Client: My target is a metal-binding protein from Pseudomonadota: MKVTILSALFIGLATSSVWAATDATVVDVYKSPTCGCCEKWIDHLKANGFTVRSHNTNNVVEYKSRLGVPPGYGSCHTAEVGGYLVEGHVPAKEIKRLLKEHPRARGLAVPGMPMDSPGMEMGGHKGAYEVFLVNRDGSTRTYAKY

My starting antibody Fv is: VH: EVQLVESGGGLVQPGGSLRLSCAASEFTFSYYFMSWVRQAPGKGLEWVSVIYTVRQIYYADSVKGRFTISRDNSKNTLYLQMNSLRAEDTGVYYCARNDGNALVYWGQGTLVTVSS VL: DIQMTQSPSSLSASVGDRVTITCQASQDISKWLNWYQQKPGKAPKLLIFDATSLHTGVPSRFSASGSGTDFTFTISSLQPEDIATYYCHQHYSYPRTFGQGTRLEIK

Backbone model:
């Protein structure tokens, strides 16, 4: 009677939540093909140590809805990093602070395309703008002033 | 399909006032910059104004202090309040939706005539 | 304010011709220039954004080049439906400004 020991090769299916656990240094950016200032913002992120995956879409609004961008806080592009919303021309410094502090929030927004925000340094205009923290209920608070 | 419909144009005397409206539909109005562009009869396009928030409003020099752009996001409506009107303000006024800095969608325009 | 100067103010060409329109900015505006087409009695339509990029659905016979102060718009083979006035438009600074327009007609 030959007893063959079957070594069960348990290739552990680590159902890691790879799709739910985003790399904190990787930024997914959703933008219209017509957004040149979005490209300049992407360059700003890369210069500050982020890896960027760029996605051209004619339906950026789908991502704004899914990520919970509040009315009036939208911009030309919508991004996601580390499970957080990053809406618009947010300075890399504030994204790094967000990822370090890890608040209970949807993320950050810079509404519109303020002059002098990252990717909008043109025309010689100096502009002031705010970075907003978007709370889980969609309310906002000032996160940084520039 | 994005729709923009201007209204409120008409005949007005110099020094008078007029309020233009632009009704927006088929898109999420509050996510976009909105612009006014005008065109005098037989002439080229002239950029007038743009709005996103109260801190992101810009005007052509020719209309500063006389024109006020505003919006009501709950009504999906853009406005242009035109005061102290002059003959040179005569033209077709277009509203447009910005996609980034590009004016991608335009209404059909409303005619403003400033004449004695 | 940035002045945009188009050349020529008008032109007439035959179907199949190559058409070139230029636009000159009064200062360096990088690539922050768009081209619009306006057919008679209609609102303007975006053709080209950021100096060189073709807008979705625009035929490939349209192209553009340039940066800084000098910009060129080209129709490689003119079609009857291209009868329009063409405008350059800078979005480098406020106030935004258009060129005076170039009226294109078919012979």

Where does it sit?

Consultant: It covers the target's stretch from S32 to K40, a patch around V61, and loops carrying M113, M115 and M122. HC and LC mark the binder's heavy and light chains, each numbered sequentially; unprefixed residues are the target's. All structures and outcomes here are predictions, not measurements, and real binding may differ.

Client: Would D to E at HC position 99 compromise the hold on the target?

Consultant: Unlikely; the predicted hold tightens, so this becomes the running best. In CDR-H3, aspartate hydrogen-bonds to S32 and T34, while glutamate bonds only to S32. Its longer reach may allow better geometry, though the contacts alone don't explain the gain.

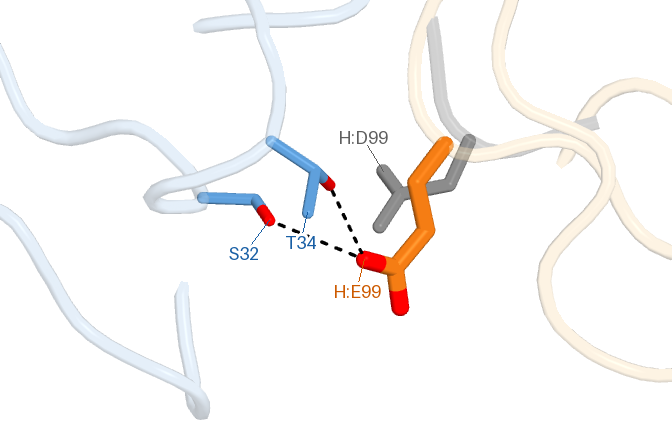
D to E at HC position 99 beside S32 and T34, with the old side chain gray, the new one orange and target residues blue. Here and below, any dashes link polar atoms that lie close in one sampled model; a bond that most other predictions lack is treated as absent in the text.

Client: Is N to L at HC position 101 worth synthesizing for tighter binding?

Consultant: Likely so; predicted binding improves, and we carry it forward. Asparagine only grazes M113, whereas leucine nestles against M113 and M122. A nonpolar side chain plausibly suits these greasy methionines better than an amide.

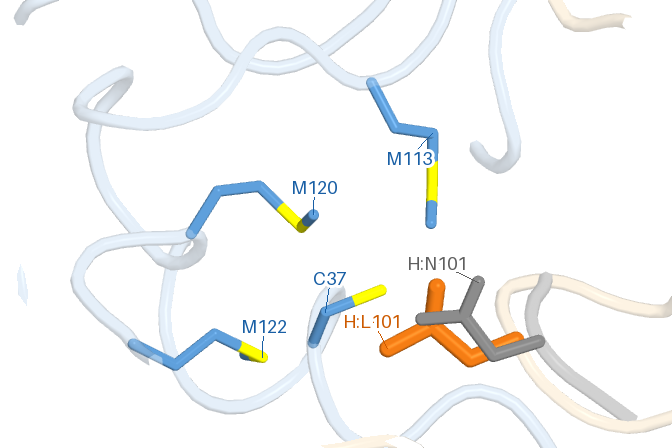
N to L at HC position 101, with C37, M113, M120 and M122.

Client: Does Y to V at HC position 52 sacrifice binding strength?

Consultant: Yes, predicted strength drops. This CDR-H2 tyrosine rests against M113. Valine touches both G112 and M113, but LC contacts with T34 and H125 disappear. The short, branched side chain may seat the antibody less well.

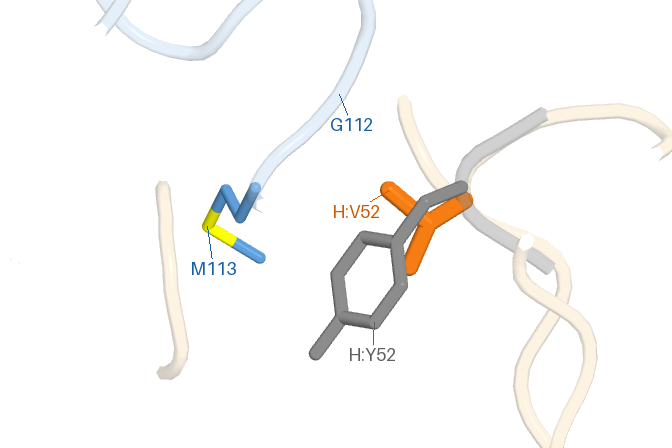
Y to V at HC position 52, with G112 and M113.

Client: After Y to F at HC position 31, is this a worse binder than the running best?

Consultant: No, it is expected to bind about the same, so tyrosine stays for now. The CDR-H1 ring still lies against V61, K64 and V69. Losing the hydrogen bond to the V69 backbone seems to cost little.

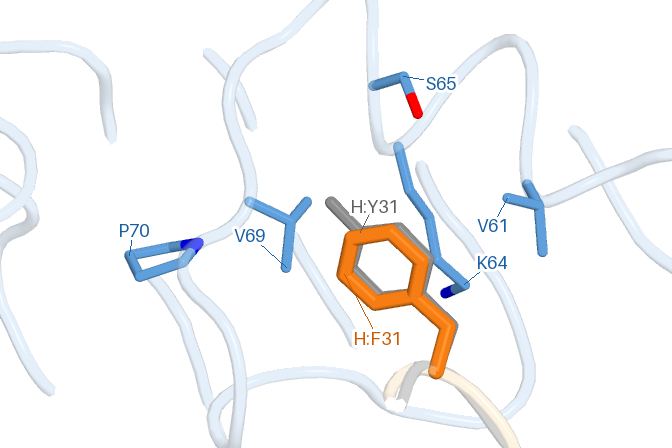
Y to F at HC position 31, with V61, K64 and V69.

Client: Give a verdict on A to S at HC position 102: tighter, looser or the same?

Consultant: The same, by prediction, so we keep alanine. Both residues merely brush T34, and the added hydroxyl finds no bonding partner on the target.

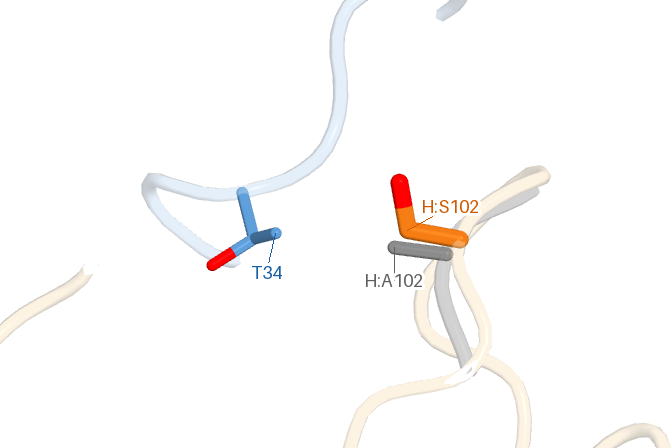
A to S at HC position 102, with T34.

Client: What happens if we go with Y to S at LC position 94?

Consultant: Predicted binding weakens. This CDR-L3 tyrosine leans on H125 and forms a backbone hydrogen bond with it; serine only skims M115. HC Y31 also loses V69, and HC L101 loses M122, suggesting the ring helps steady the wider interface.

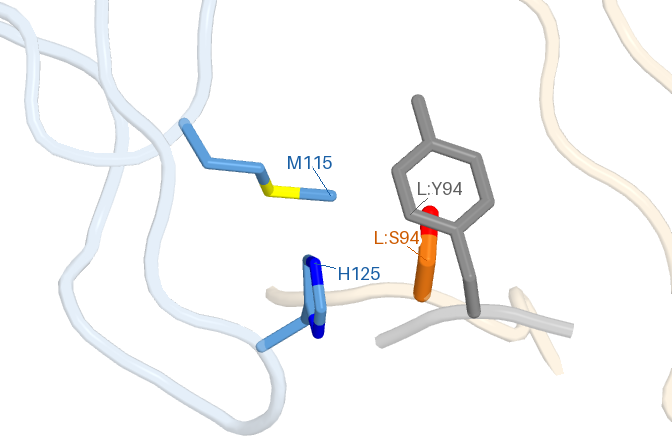
Y to S at LC position 94, with M115 and H125.

Client: Would Y to F at HC position 31, together with N to L at HC position 98, compromise the hold?

Consultant: Unlikely; the modelled hold tightens, making this the running best. HC F31 keeps its contacts with V61, K64 and V69, while neither residue at HC position 98 steadily touches the target. HC E99 now rests against T34 and HC L101 reaches M120, although LC hydrogen bonds to H125 go. Since the phenylalanine alone was neutral, the leucine probably contributes, alone or with it, perhaps by shaping CDR-H3.

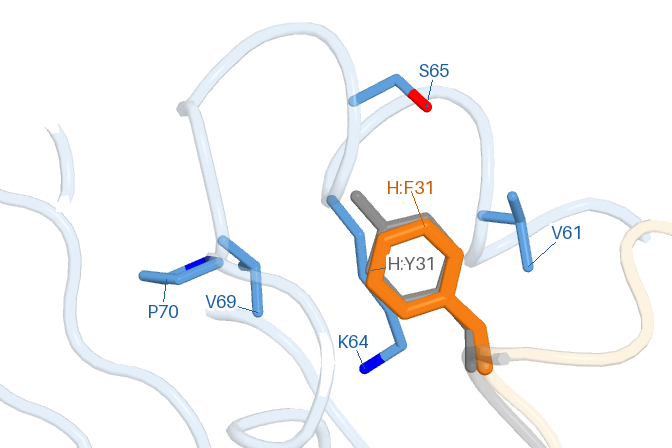
Y to F at HC position 31, with V61, K64, S65 and V69.

Client: Is H to R at LC position 91 worth making?

Consultant: No, it is predicted to bind worse. Histidine lightly touches M122, and arginine adds only glancing contact with G36 and C37. That probably puts a long, charged side chain on a surface with no acid to pair with it.

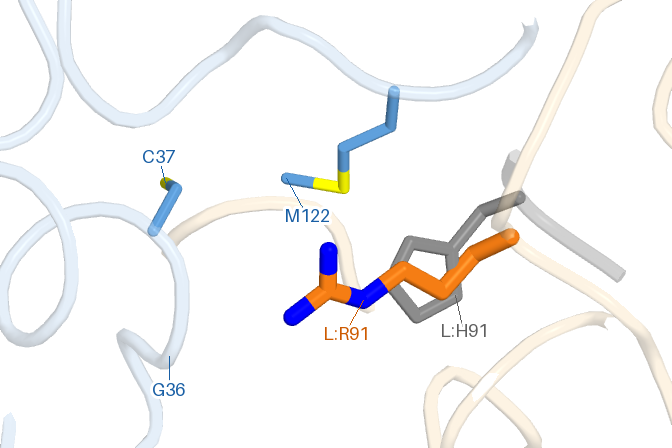
H to R at LC position 91, with G36, C37 and M122.

Client: Does L to V at HC position 101, plus Y to D at LC position 92, sacrifice strength?

Consultant: Yes, the predicted loss is large. Leucine contacts C37, M113, M120 and M122; valine retains only C37. Aspartate forms a salt bridge with K40 but gives up tyrosine's contact with M122 and backbone hydrogen bond to G123. The antibody also shifts on the target. Uncovering the methionines is a plausible cause, but neither change can be blamed individually.

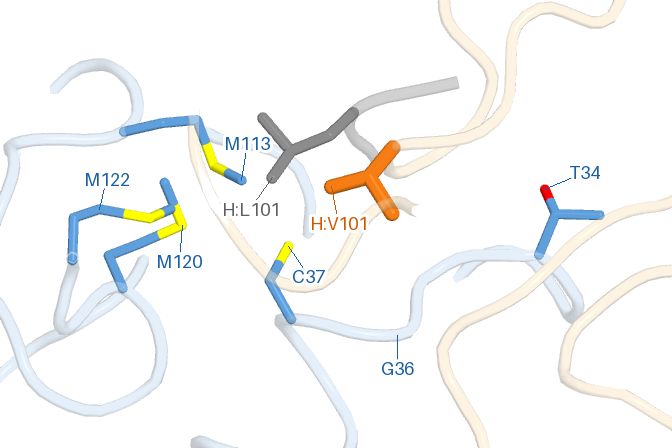
L to V at HC position 101, with C37, M113, M120 and M122.

Client: Is it a worse binder after Y to F at LC position 92?

Consultant: No, predicted binding is about level, and tyrosine stays. Phenylalanine preserves the contacts with M122 and G123, including the bond between backbones, so the hydroxyl appears dispensable.

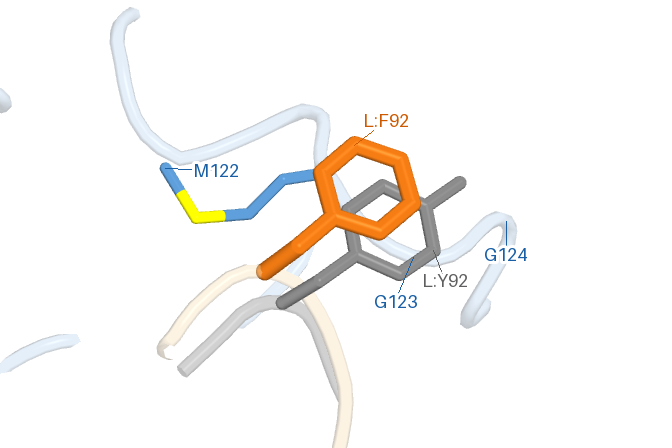
Y to F at LC position 92, with M122, G123 and G124.

Client: Your verdict on G to Y at HC position 100?

Consultant: Much looser, the prediction says. Glycine sits lightly by C35, C37, C76 and M113. Tyrosine presses against these and G36 and hydrogen-bonds to the C37 backbone, but HC E99 loses S32 and T34, and HC L101 loses M120. The bulk probably displaces its CDR-H3 neighbors, or the loop needs glycine's flexibility.

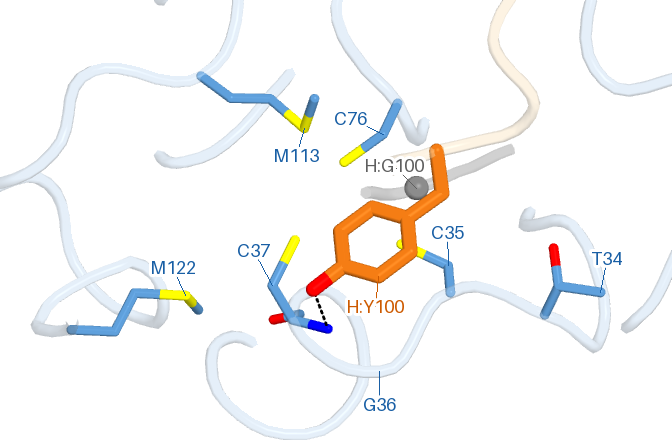
G to Y at HC position 100, with C35, C37, C76 and M113.

Client: What happens with F to G at HC position 33?

Consultant: Binding is expected to weaken. This CDR-H1 ring lies against S75, G112 and M113, while glycine makes no lasting contact. HC Y52 picks up G112, but that apparently doesn't replace the ring.

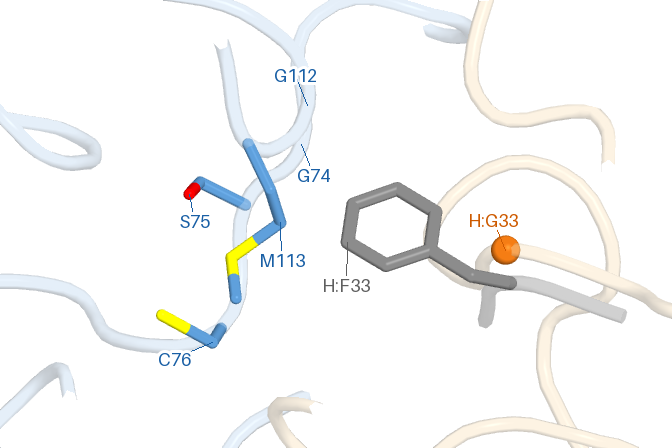
F to G at HC position 33, with S75, G112 and M113.

Client: Would Y to M at HC position 52 compromise the hold?

Consultant: Unlikely; the predicted hold is similar, so the running best stands. Methionine meets M113 just as tyrosine does. Taken with the valine result, this suggests reach matters more here than aromaticity.

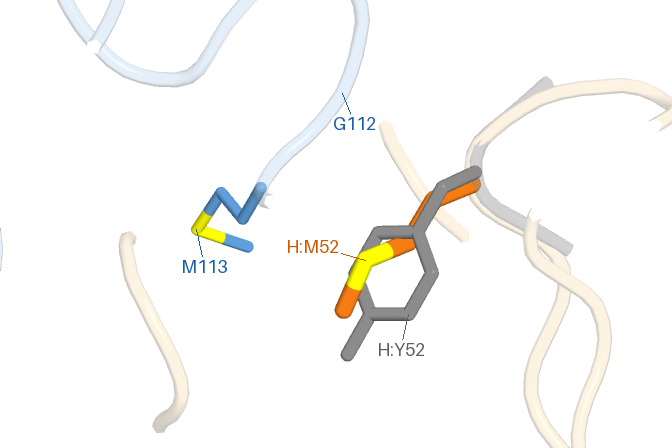
Y to M at HC position 52, with G112 and M113.

Client: Is F to R at LC position 49 worth synthesizing?

Consultant: No, predicted binding is far worse. This framework phenylalanine rests on T34. Arginine keeps that contact and adds hydrogen bonds to the P33 and T34 backbone and a salt bridge with E39. Those contacts don't explain the loss; stripping water from the charge may cost more than they return.

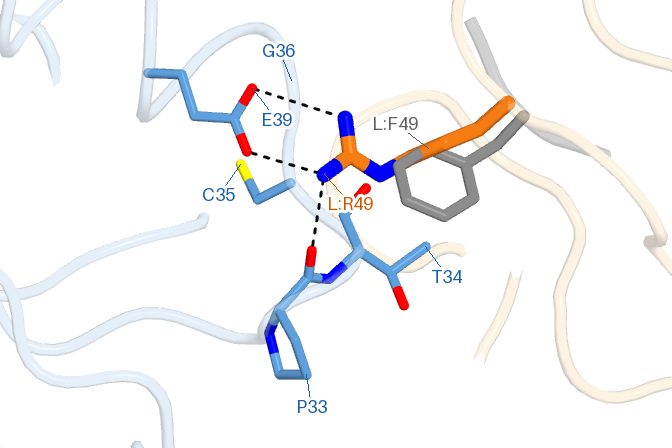
F to R at LC position 49, with P33, T34 and E39.

Client: Does F to E at HC position 31 sacrifice strength?

Consultant: No, computed strength is roughly preserved, though with no gain we keep phenylalanine. Glutamate touches V61 but lets go of K64 and V69. With tyrosine, phenylalanine and glutamate all tolerated, this position seems undemanding.

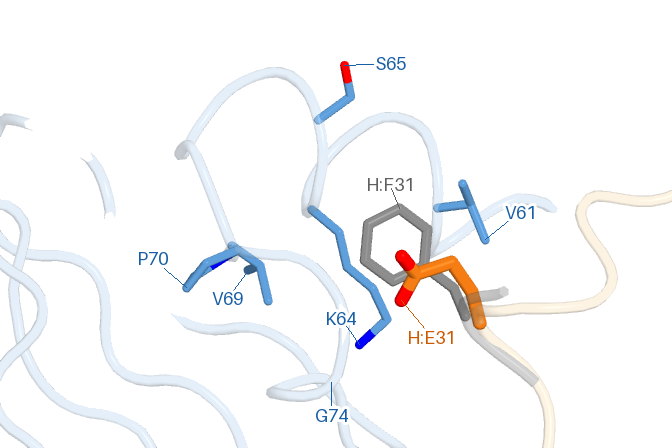
F to E at HC position 31, with V61, K64 and V69.

Client: Is it a worse binder after F to I at HC position 33?

Consultant: Yes, far worse in the prediction. Isoleucine keeps M113 but loses S75 and G112, and the CDR-H2 contacts rearrange. It fares worse even than glycine, so a branched side chain may actively misfit where the flat ring lies.

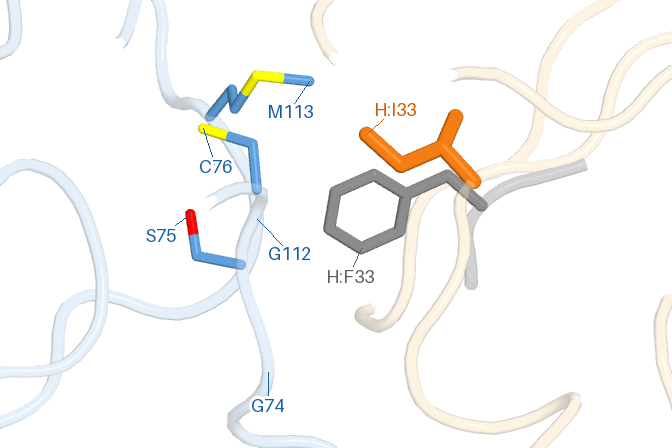
F to I at HC position 33, with S75, G112 and M113.

Client: And the verdict on F to W at HC position 33 with G to N at HC position 100?

Consultant: Much looser, as predicted, and the antibody's placement is too uncertain to describe new contacts. Both original residues lie by M113, so enlarging them may crowd that area, but this step cannot separate their effects.

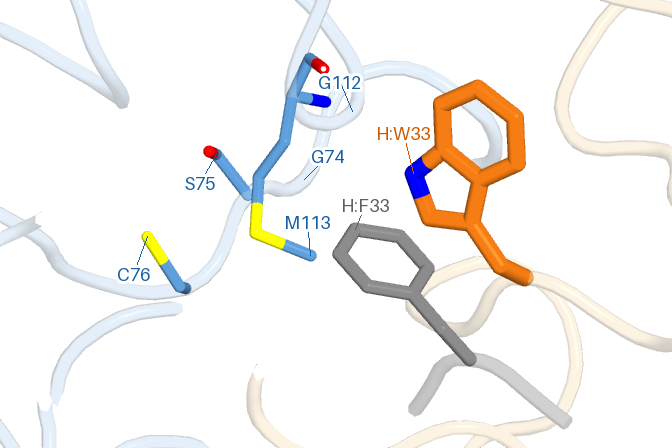
F to W at HC position 33, with S75, G112 and M113.

Client: Which design comes out best overall?

Consultant: The one with Y to F at position 31, N to L at position 98, D to E at position 99 and N to L at position 101, all in HC. It is predicted to bind far better than the start, with a confidently modelled interface: VH: EVQLVESGGGLVQPGGSLRLSCAASEFTFSFYFMSWVRQAPGKGLEWVSVIYTVRQIYYADSVKGRFTISRDNSKNTLYLQMNSLRAEDTGVYYCARLEGLALVYWGQGTLVTVSS VL: DIQMTQSPSSLSASVGDRVTITCQASQDISKWLNWYQQKPGKAPKLLIFDATSLHTGVPSRFSASGSGTDFTFTISSLQPEDIATYYCHQHYSYPRTFGQGTRLEIK

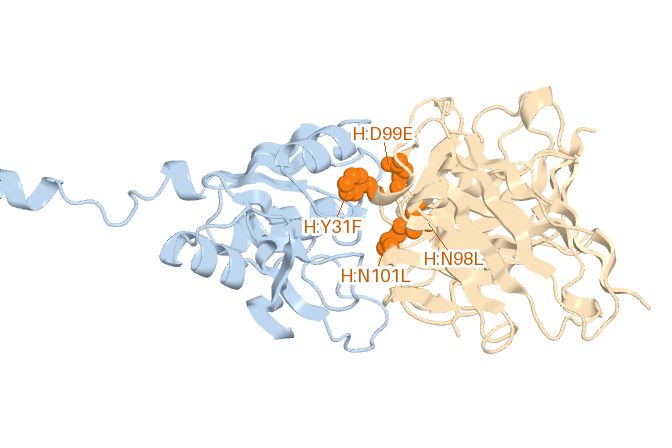
The final complex, with the target pale blue, the binder pale orange and side chains that differ from the start as orange spheres.

Client: So what does this target want from a binder?

Consultant: The predictions favor nonpolar cover over its methionines: leucine at HC position 101 against C37, M113, M120 and M122, phenylalanine at HC position 33, and tyrosine or methionine at HC position 52. In CDR-H3 they also favor glutamate at position 99 bonding to S32, glycine at position 100, and probably leucine at position 98 as indirect support.

On LC, they favor keeping phenylalanine at position 49, histidine at position 91 and tyrosine at position 94, with either tyrosine or phenylalanine at position 92. HC position 31 is permissive, and HC position 102 accepts alanine or serine.

They argue against bulk beside the target's cysteines, short or branched replacements for the rings facing M113, and arginine at LC position 49 or 91. Extra hydrogen bonds and salt bridges do not by themselves improve predicted binding here; shape and fit appear to matter more.